# Reading a minibinder's interface with holo-[acyl-carrier-protein] synthase

The starting design is a helical minibinder of 94 residues, lying against helices and loops of a holo-[acyl-carrier-protein] synthase from the Terrabacteria group. All structures and outcomes here are computed, and none has been checked by experiment.

Target sequence: MIAGVGVDMIEVARIERAVAHWGDRFLRRLFTPAEVARAGPGSLRPQRLAARFAAKAAVMTALGLGGRAMAWREIEVLNDTLGRPHVVLHGSADRIARQQGVAAVMVSLTHTSHVAIAQAVAVRHAGTRASPLTLPSPLNPLKYPGGSDDQTD

Starting design: MTLREKLMVKLWKYILGITGDDFSDEEDVEMADWYFGGPFTISHVVEILRNIQPSYYESEETYLEKRNELISILEDAAEDGNEKAKEALEEFLN

The two are predicted to dock like this:
Amino acid sequence: MIAGVGVDMIEVARIERAVAHWGDRFLRRLFTPAEVARAGPGSLRPQRLAARFAAKAAVMTALGLGGRAMAWREIEVLNDTLGRPHVVLHGSADRIARQQGVAAVMVSLTHTSHVAIAQAVAVRHAGTRASPLTLPSPLNPLKYPGGSDDQTD
Amino acid sequence: MTLREKLMVKLWKYILGITGDDFSDEEDVEMADWYFGGPFTISHVVEILRNIQPSYYESEETYLEKRNELISILEDAAEDGNEKAKEALEEFLN
């Protein structure tokens, strides 16, 4: 049973510029050491980091967590033994998911040289009623750069 | 720093869950600008306040602490004359 869905994308260049500007300090704010290691060295590192950033945002949307007091590092996107993307929730993210009866969050990631896209599906335990909580788009600003759904202020 | 920049950094640190690190205030403004992709708005704060619940946190004490951080942003904006912040405070103060 599906409790929620989310999709997000980010231009690879945005992540690349942030890494170039702030380096490891940027990475430590948004990624765990394991996630940084999975991105690895080499020419695809920006795309891999961007894909994981998009995945974290998609998971937040799927759980209805946009803008709640949750650190981005609480949503960890790694790979299982078969190399498939795998989500581990920590702290408040884990607590909120459990309270919604979410058994797992499934993700799929892809990228080009320019754009990374991810989608997330929150899967509920059998017999648990779902009440999807989706926060408005303004709390995910990377999806709406310079153009918010918020028409005021 | 301008008041707008100060409030944007407060919201940004709230989102990250950070209480201290090796960024200066000026660097936090730059990263918040990168994160938000545009101007900070009071609507961001109001949206968060409407959706948080005590059960989302490890304790009610933690919930109240986080809620009060957001309220203080509205109070600072209202004191500076922001009418949306003044209206929003009527909704969230007992």

Binder Phe23, Met31 and Trp34 gather around target Trp22, while nearby acidic binder residues pair with target Arg25, Arg28 and Arg29. Farther along, binder Tyr56 rests on target Ile96. Every mutation is in the binder, and each trial is built on and compared with the running best.

## Helix 2 and the target's aromatic patch

Q: In trial 1, can I order p.Trp34Tyr without worrying about losing binding? Trp34, in helix 2, hydrogen-bonds with target Arg14 and lies against target Ile15, Ala18, Trp22, Phe26, Leu30 and Phe53.

A: No, predicted binding drops sharply, and the starting design stays. The variant cannot be placed reliably, so its contacts are unknown. Tyrosine's smaller ring and polar tip probably suit this oily pocket poorly.

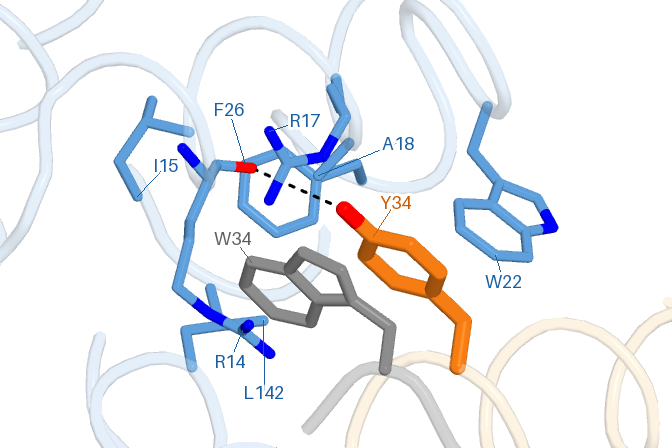
p.Trp34Tyr near target Arg14, Trp22 and Phe26, with the old side chain gray, the new one orange and target residues blue. Each close-up shows one of several predicted models, with close polar atoms joined by dashes; the text goes by what most predictions agree on, which may be fewer bonds.

## Helix 3 and the edge of the interface

Q: In trial 2, does p.Glu47Asp enhance binding? Glu47, in helix 3, only grazes target Pro136.

A: Yes, it enhances predicted binding and becomes the running best. Asp47 has no lasting target contact, though binder Trp34 now also packs against target Arg14. The contacts do not clearly explain the gain.

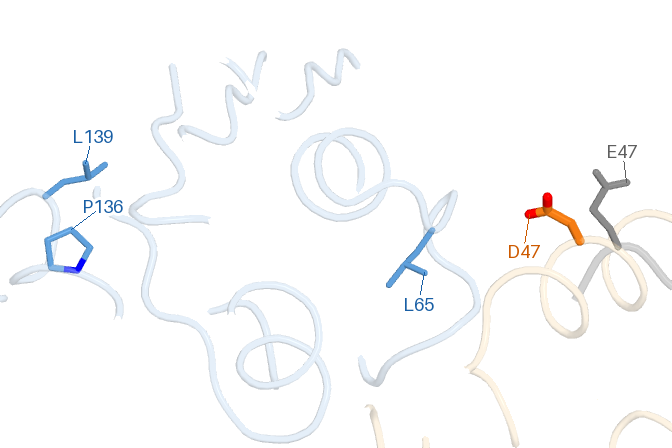
p.Glu47Asp with target Leu65, Pro136 and Leu139.

Q: In trial 3, does p.Trp12Phe + p.Pro39Asp + p.His44Tyr strengthen the binder's hold? Trp12, in helix 1, brushes target Arg29 and Leu30. Loop residue Pro39 and His44 in helix 3 have no steady partner.

A: Yes, predicted binding strengthens greatly, and all three are carried forward. Phe12 just reaches target Arg29, while Asp39 and Tyr44 remain unengaged. The pose shifts, bringing binder Leu16 against target Leu30 and Trp72. The benefit may come from this reseating, but no single mutation can be credited.

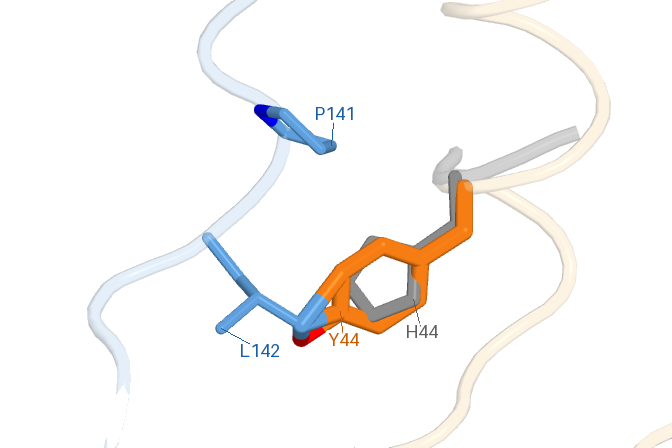
p.His44Tyr near target Pro141 and Leu142, with the old binder laid onto the new pose.

Q: For trial 4, is p.Tyr14Phe + p.Asn51Leu a gain, a loss or neutral? Tyr14, in helix 1, by now has no steady contact, and Asn51, in helix 3, skims target Pro136 and Ser137.

A: A predicted gain, and both join the running best. The pose shifts and Leu51 settles against target Leu65 and Leu135, while Phe14 finds no partner. Matching leucine to a nonpolar patch is a plausible cause, although the two mutations are not tested separately.

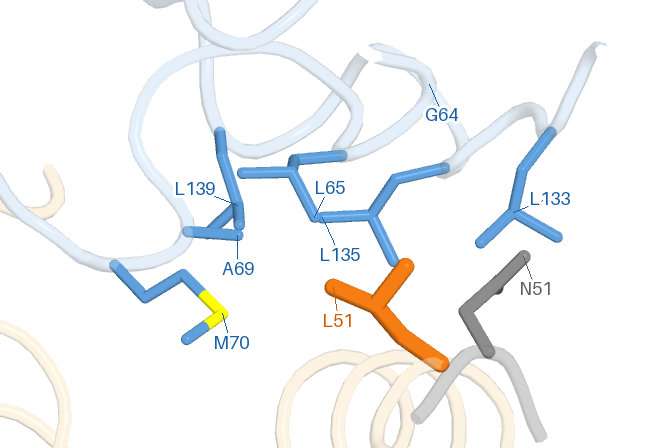
p.Asn51Leu among target Leu65, Met70 and Leu135.

## The binder's loops and neighbouring helices

Q: What verdict would you give trial 5, p.Ile18Val + p.Glu30Phe + p.Glu58Asp? Loop residue Ile18 leans on target Arg29, Glu30 in helix 2 hydrogen-bonds to target His21, and loop residue Glu58 grazes target Arg95.

A: Unfavourable; predicted binding goes down, and the running best stands. Val18 and Asp58 keep the old contacts, while Phe30 trades the hydrogen bond for packing on target Trp22. That trade may be the cost.

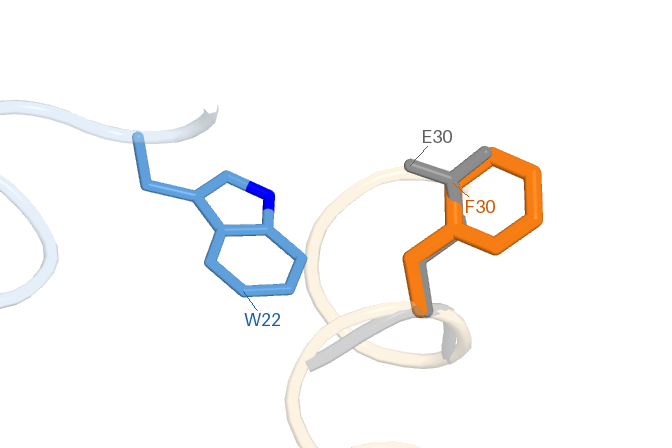
p.Glu30Phe beside target Trp22, with the old binder laid onto the new pose.

Q: In trial 6, can I safely order p.Asp21Asn + p.Ile48Ala? Loop residue Asp21 forms a salt bridge with target Arg29, and Ile48, in helix 3, lightly touches target Ala69.

A: No, binding is expected to drop steeply, so neither is kept. Uncharged Asn21 loses the bridge, and Ala48 meets target Arg68 in a shifted pose. Binder Ile15, Tyr35 and Leu51 lose contacts with target Ala69, Arg68 and Leu65, respectively. Both the missing charge and the reseating could contribute.

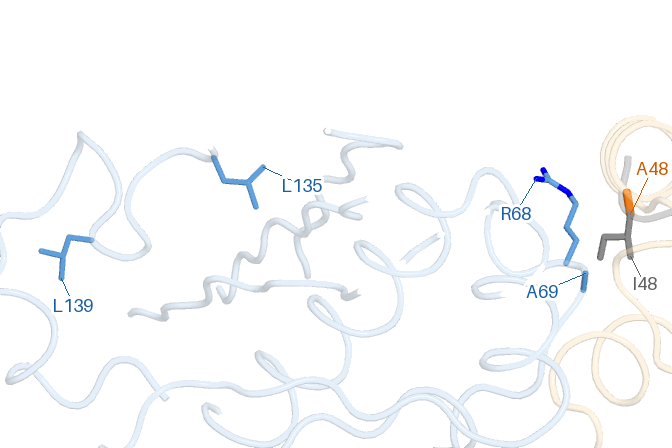
p.Ile48Ala near target Arg68 and Ala69.

Q: In trial 7, does p.Met31Asn + p.Ile48Arg + p.Tyr56Thr enhance binding? Met31, in helix 2, lies against target Trp22, Phe26 and Arg29, and Ile48 brushes target Ala69. Loop residue Tyr56 covers target Leu65, Met70 and Ile96, and its backbone hydrogen-bonds to target Ser92.

A: No, it greatly reduces predicted binding and is dropped. No trustworthy pose emerges. Smaller, polar side chains at 31 and 56 probably strip packing from two patches, and Arg48 adds positive charge near target Arg68.

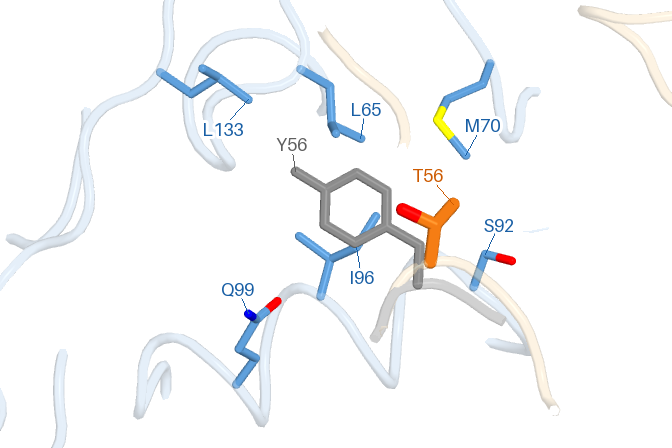
p.Tyr56Thr near target Leu65, Met70 and Ile96, with the variant laid onto the earlier pose.

## Helix 1 and the target's Arg68 loop

Q: In trial 8, does p.Ile15Glu + p.Leu51Glu strengthen the binder's hold? Ile15, in helix 1, rests on target Ala69, and Leu51 on target Leu65 and Leu135.

A: No, predicted binding gets weaker, and the pair is set aside. In a shifted pose, Glu15 only skims the target's Arg68 loop, and Glu51 keeps Leu65 but not Leu135. Binder Tyr56 gains target Ala69, but hydrogen bonds from binder Asp22 to target Arg25 and from binder Tyr35 to the Arg68 backbone vanish. Charges seem poor substitutes for this nonpolar packing.

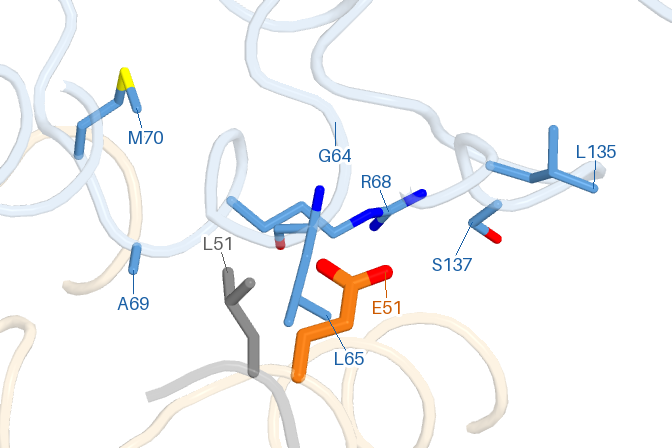
p.Leu51Glu near target Leu65 and Leu135.

Q: For trial 9, is p.Ile15Glu + p.Tyr44Ile + p.Glu58Ser a gain, a loss or neutral? Ile15 sits on target Ala69, Tyr44 has no steady partner, and Glu58 grazes target Arg95.

A: A predicted loss, so nothing is carried forward. Glu15 forms a salt bridge with target Arg68, while Ile44 and Ser58 make only glancing contacts. As the pose moves, binder Tyr56 gains target Ala69 and binder Tyr35 swaps its hydrogen bond to target Arg68 for one to Arg14. The new bridge apparently cannot offset the other changes.

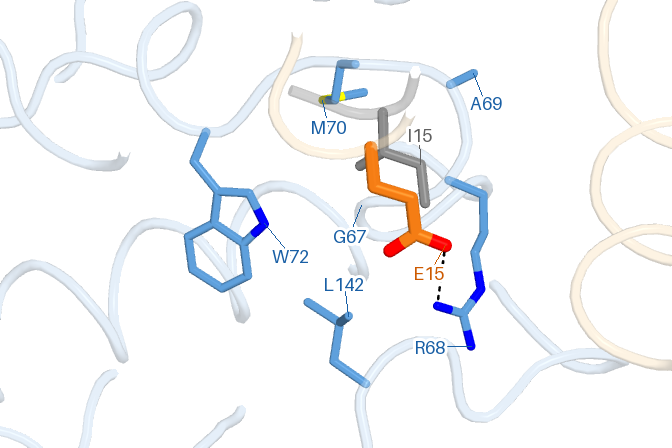
p.Ile15Glu with target Arg68, Ala69 and Trp72.

Q: What verdict would you give trial 10, p.Ile15Gln + p.Asp22Glu + p.Ser55Ala? Ile15 contacts target Ala69. In the binder's loops, Asp22's backbone hydrogen-bonds to target Arg25, and Ser55 hydrogen-bonds to target Gln99.

A: Unfavourable; predicted binding falls a long way, and the running best stays. Gln15 merely brushes the target loop. Glu22 adds a salt bridge to target Arg28, but Ala55 lacks the hydroxyl for bonding to Gln99. The pose shifts, breaking binder Asp21's bridge to target Arg29 and binder Tyr35's bond to target Arg68. Several losses probably add up.

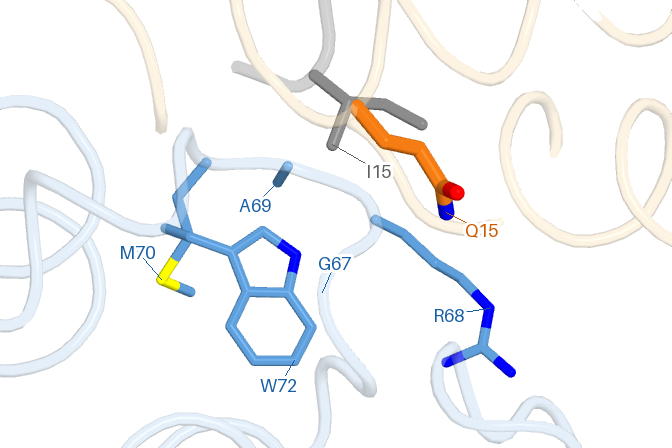
p.Ile15Gln beside target Arg68, Ala69 and Met70.

## Helix 2 and the contacts flanking it

Q: In trial 11, can I order p.Glu30Val + p.Phe36Val without risking binding? Both sit in helix 2, where Glu30 hydrogen-bonds to target His21 and Phe36 now has no steady target contact.

A: No, predicted binding drops heavily, and both are discarded. The pose is uncertain. Valine cannot make the His21 bond, and two beta-branched residues may also unsettle the helix.

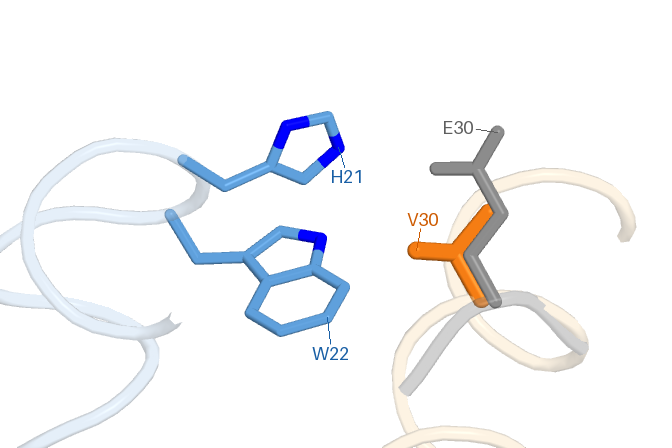
p.Glu30Val near target His21 and Trp22, with the variant laid onto the earlier pose.

Q: In trial 12, does p.Asp21Glu + p.Ile48Tyr + p.Tyr57Leu enhance binding? Asp21 pairs with target Arg29, Ile48 grazes target Ala69, and loop residue Tyr57 skims target Met70, Ser92 and Arg95.

A: No, it sharply reduces predicted binding and is not kept. Tyr48 packs along target Gly67 to Ala69 and hydrogen-bonds to that loop's backbone, while Leu57 stays peripheral. Yet the pose shifts, Glu21 loses the bridge despite its charge, and binder Ile15, Leu16 and Asp22 each lose a contact. The bulky tyrosine may gain its hold at their expense.

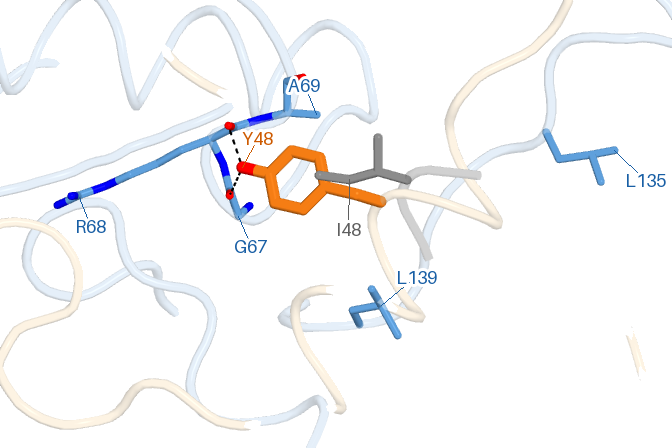
p.Ile48Tyr against target Gly67, Arg68 and Ala69.

Q: In trial 13, does p.Glu30Trp + p.Trp34Asp strengthen the binder's hold? Glu30 bonds to target His21, and Trp34 fills the pocket around target Trp22 and Phe26.

A: No, predicted binding gets much weaker, leaving the running best unchanged. There is no dependable pose. Small, charged aspartate probably suits the pocket badly, and a tryptophan one helical turn away does not rescue the variant.

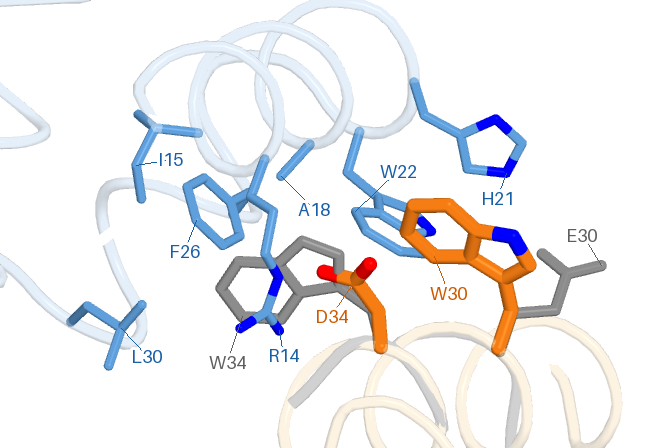
p.Glu30Trp + p.Trp34Asp near target His21, Trp22 and Phe26, with the variant laid onto the earlier pose.

## Around target Ala69 and Arg29

Q: For trial 14, is p.Ile15Asp a gain, a loss or neutral? Ile15 rests against target Ala69.

A: A large predicted loss, so Ile15 stays. Asp15 forms a salt bridge with target Arg68, but the pose shifts, binder Leu16 leaves target Trp72, and binder Tyr35 loses its bond to the Arg68 backbone. This lone mutation suggests that nonpolar packing here seats the binder better than a charge pair does.

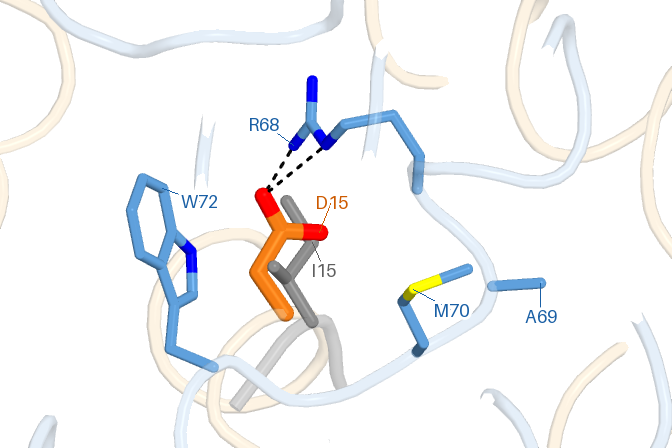
p.Ile15Asp with target Arg68, Ala69 and Trp72.

Q: What verdict would you give trial 15, p.Asp28Glu + p.Gln53Ile + p.Tyr56Phe? Asp28, in helix 2, pairs with target Arg29, and loop residue Gln53 has no steady partner. Tyr56 contacts target Leu65, Met70, Ser92 and Ile96.

A: Unfavourable; predicted binding goes far down, and none is retained. Glu28 keeps the bridge and Ile53 stays unengaged, but Phe56 holds only target Ile96. In the shifted pose, binder Ile15 leaves target Ala69 and binder Leu51 leaves target Leu65. Tyrosine's hydroxyl may help position this region, though its effect is not isolated.

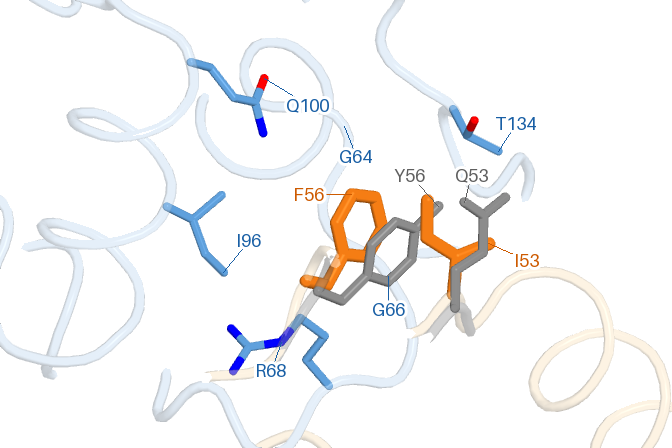
p.Gln53Ile + p.Tyr56Phe near target Arg68 and Ile96, with the old binder laid onto the new pose.

Q: In trial 16, can I order p.Met31Leu without worrying about losing binding? Met31 lies against target Trp22, Phe26 and Arg29.

A: No, predicted binding drops, and Met31 stays. Leu31 keeps both aromatic partners but misses Arg29, whose salt bridge passes from binder Asp21 to Asp22. Binder Tyr44 also picks up target Leu142. Methionine's longer, unbranched chain probably fits better beside the arginine.

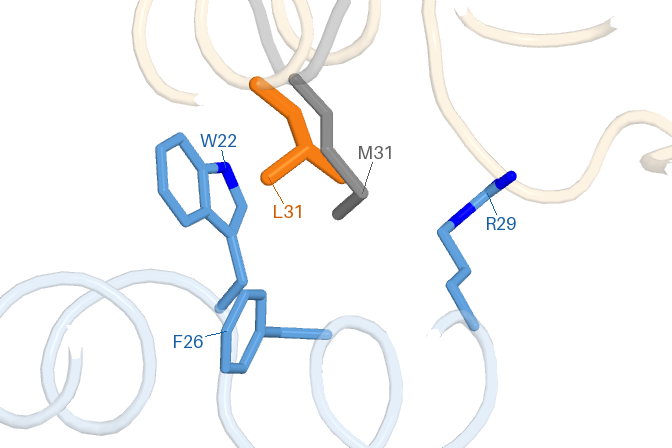
p.Met31Leu with target Trp22, Phe26 and Arg29.

## What this target wants from a binder

The overall best is the design from trial 4, carrying p.Trp12Phe + p.Tyr14Phe + p.Pro39Asp + p.His44Tyr + p.Glu47Asp + p.Asn51Leu. Its modelled interface is confident, and it is predicted to bind far better than the start.

Final design: MTLREKLMVKLFKFILGITGDDFSDEEDVEMADWYFGGDFTISYVVDILRLIQPSYYESEETYLEKRNELISILEDAAEDGNEKAKEALEEFLN

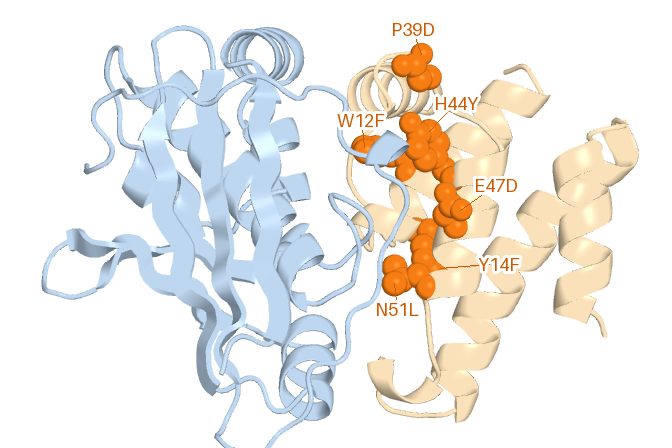
The whole final complex, with the target pale blue, the binder pale orange and side chains that differ from the start as orange spheres.

The predictions favor tryptophan at binder position 34 and methionine at 31, against target Trp22 and Phe26, and isoleucine at 15, against target Ala69. Single mutations support each choice.

With less certainty, they favor nonpolar binder Leu16 by target Trp72, Leu51 by target Leu65 and Leu135, and aromatic Tyr56 by target Met70 and Ile96. They also favor keeping acidic binder Asp21, Glu27 and Asp28 facing target Arg25 and Arg29, along with the hydrogen bonds from binder Glu30 to target His21 and binder Tyr35 to the target's Arg68 backbone.

The predictions disfavor shrinking Trp34, putting polar side chains at 15, or making Glu30 hydrophobic. They also caution against pursuing a new salt bridge or hydrogen bond that moves the binder off the contacts it already has.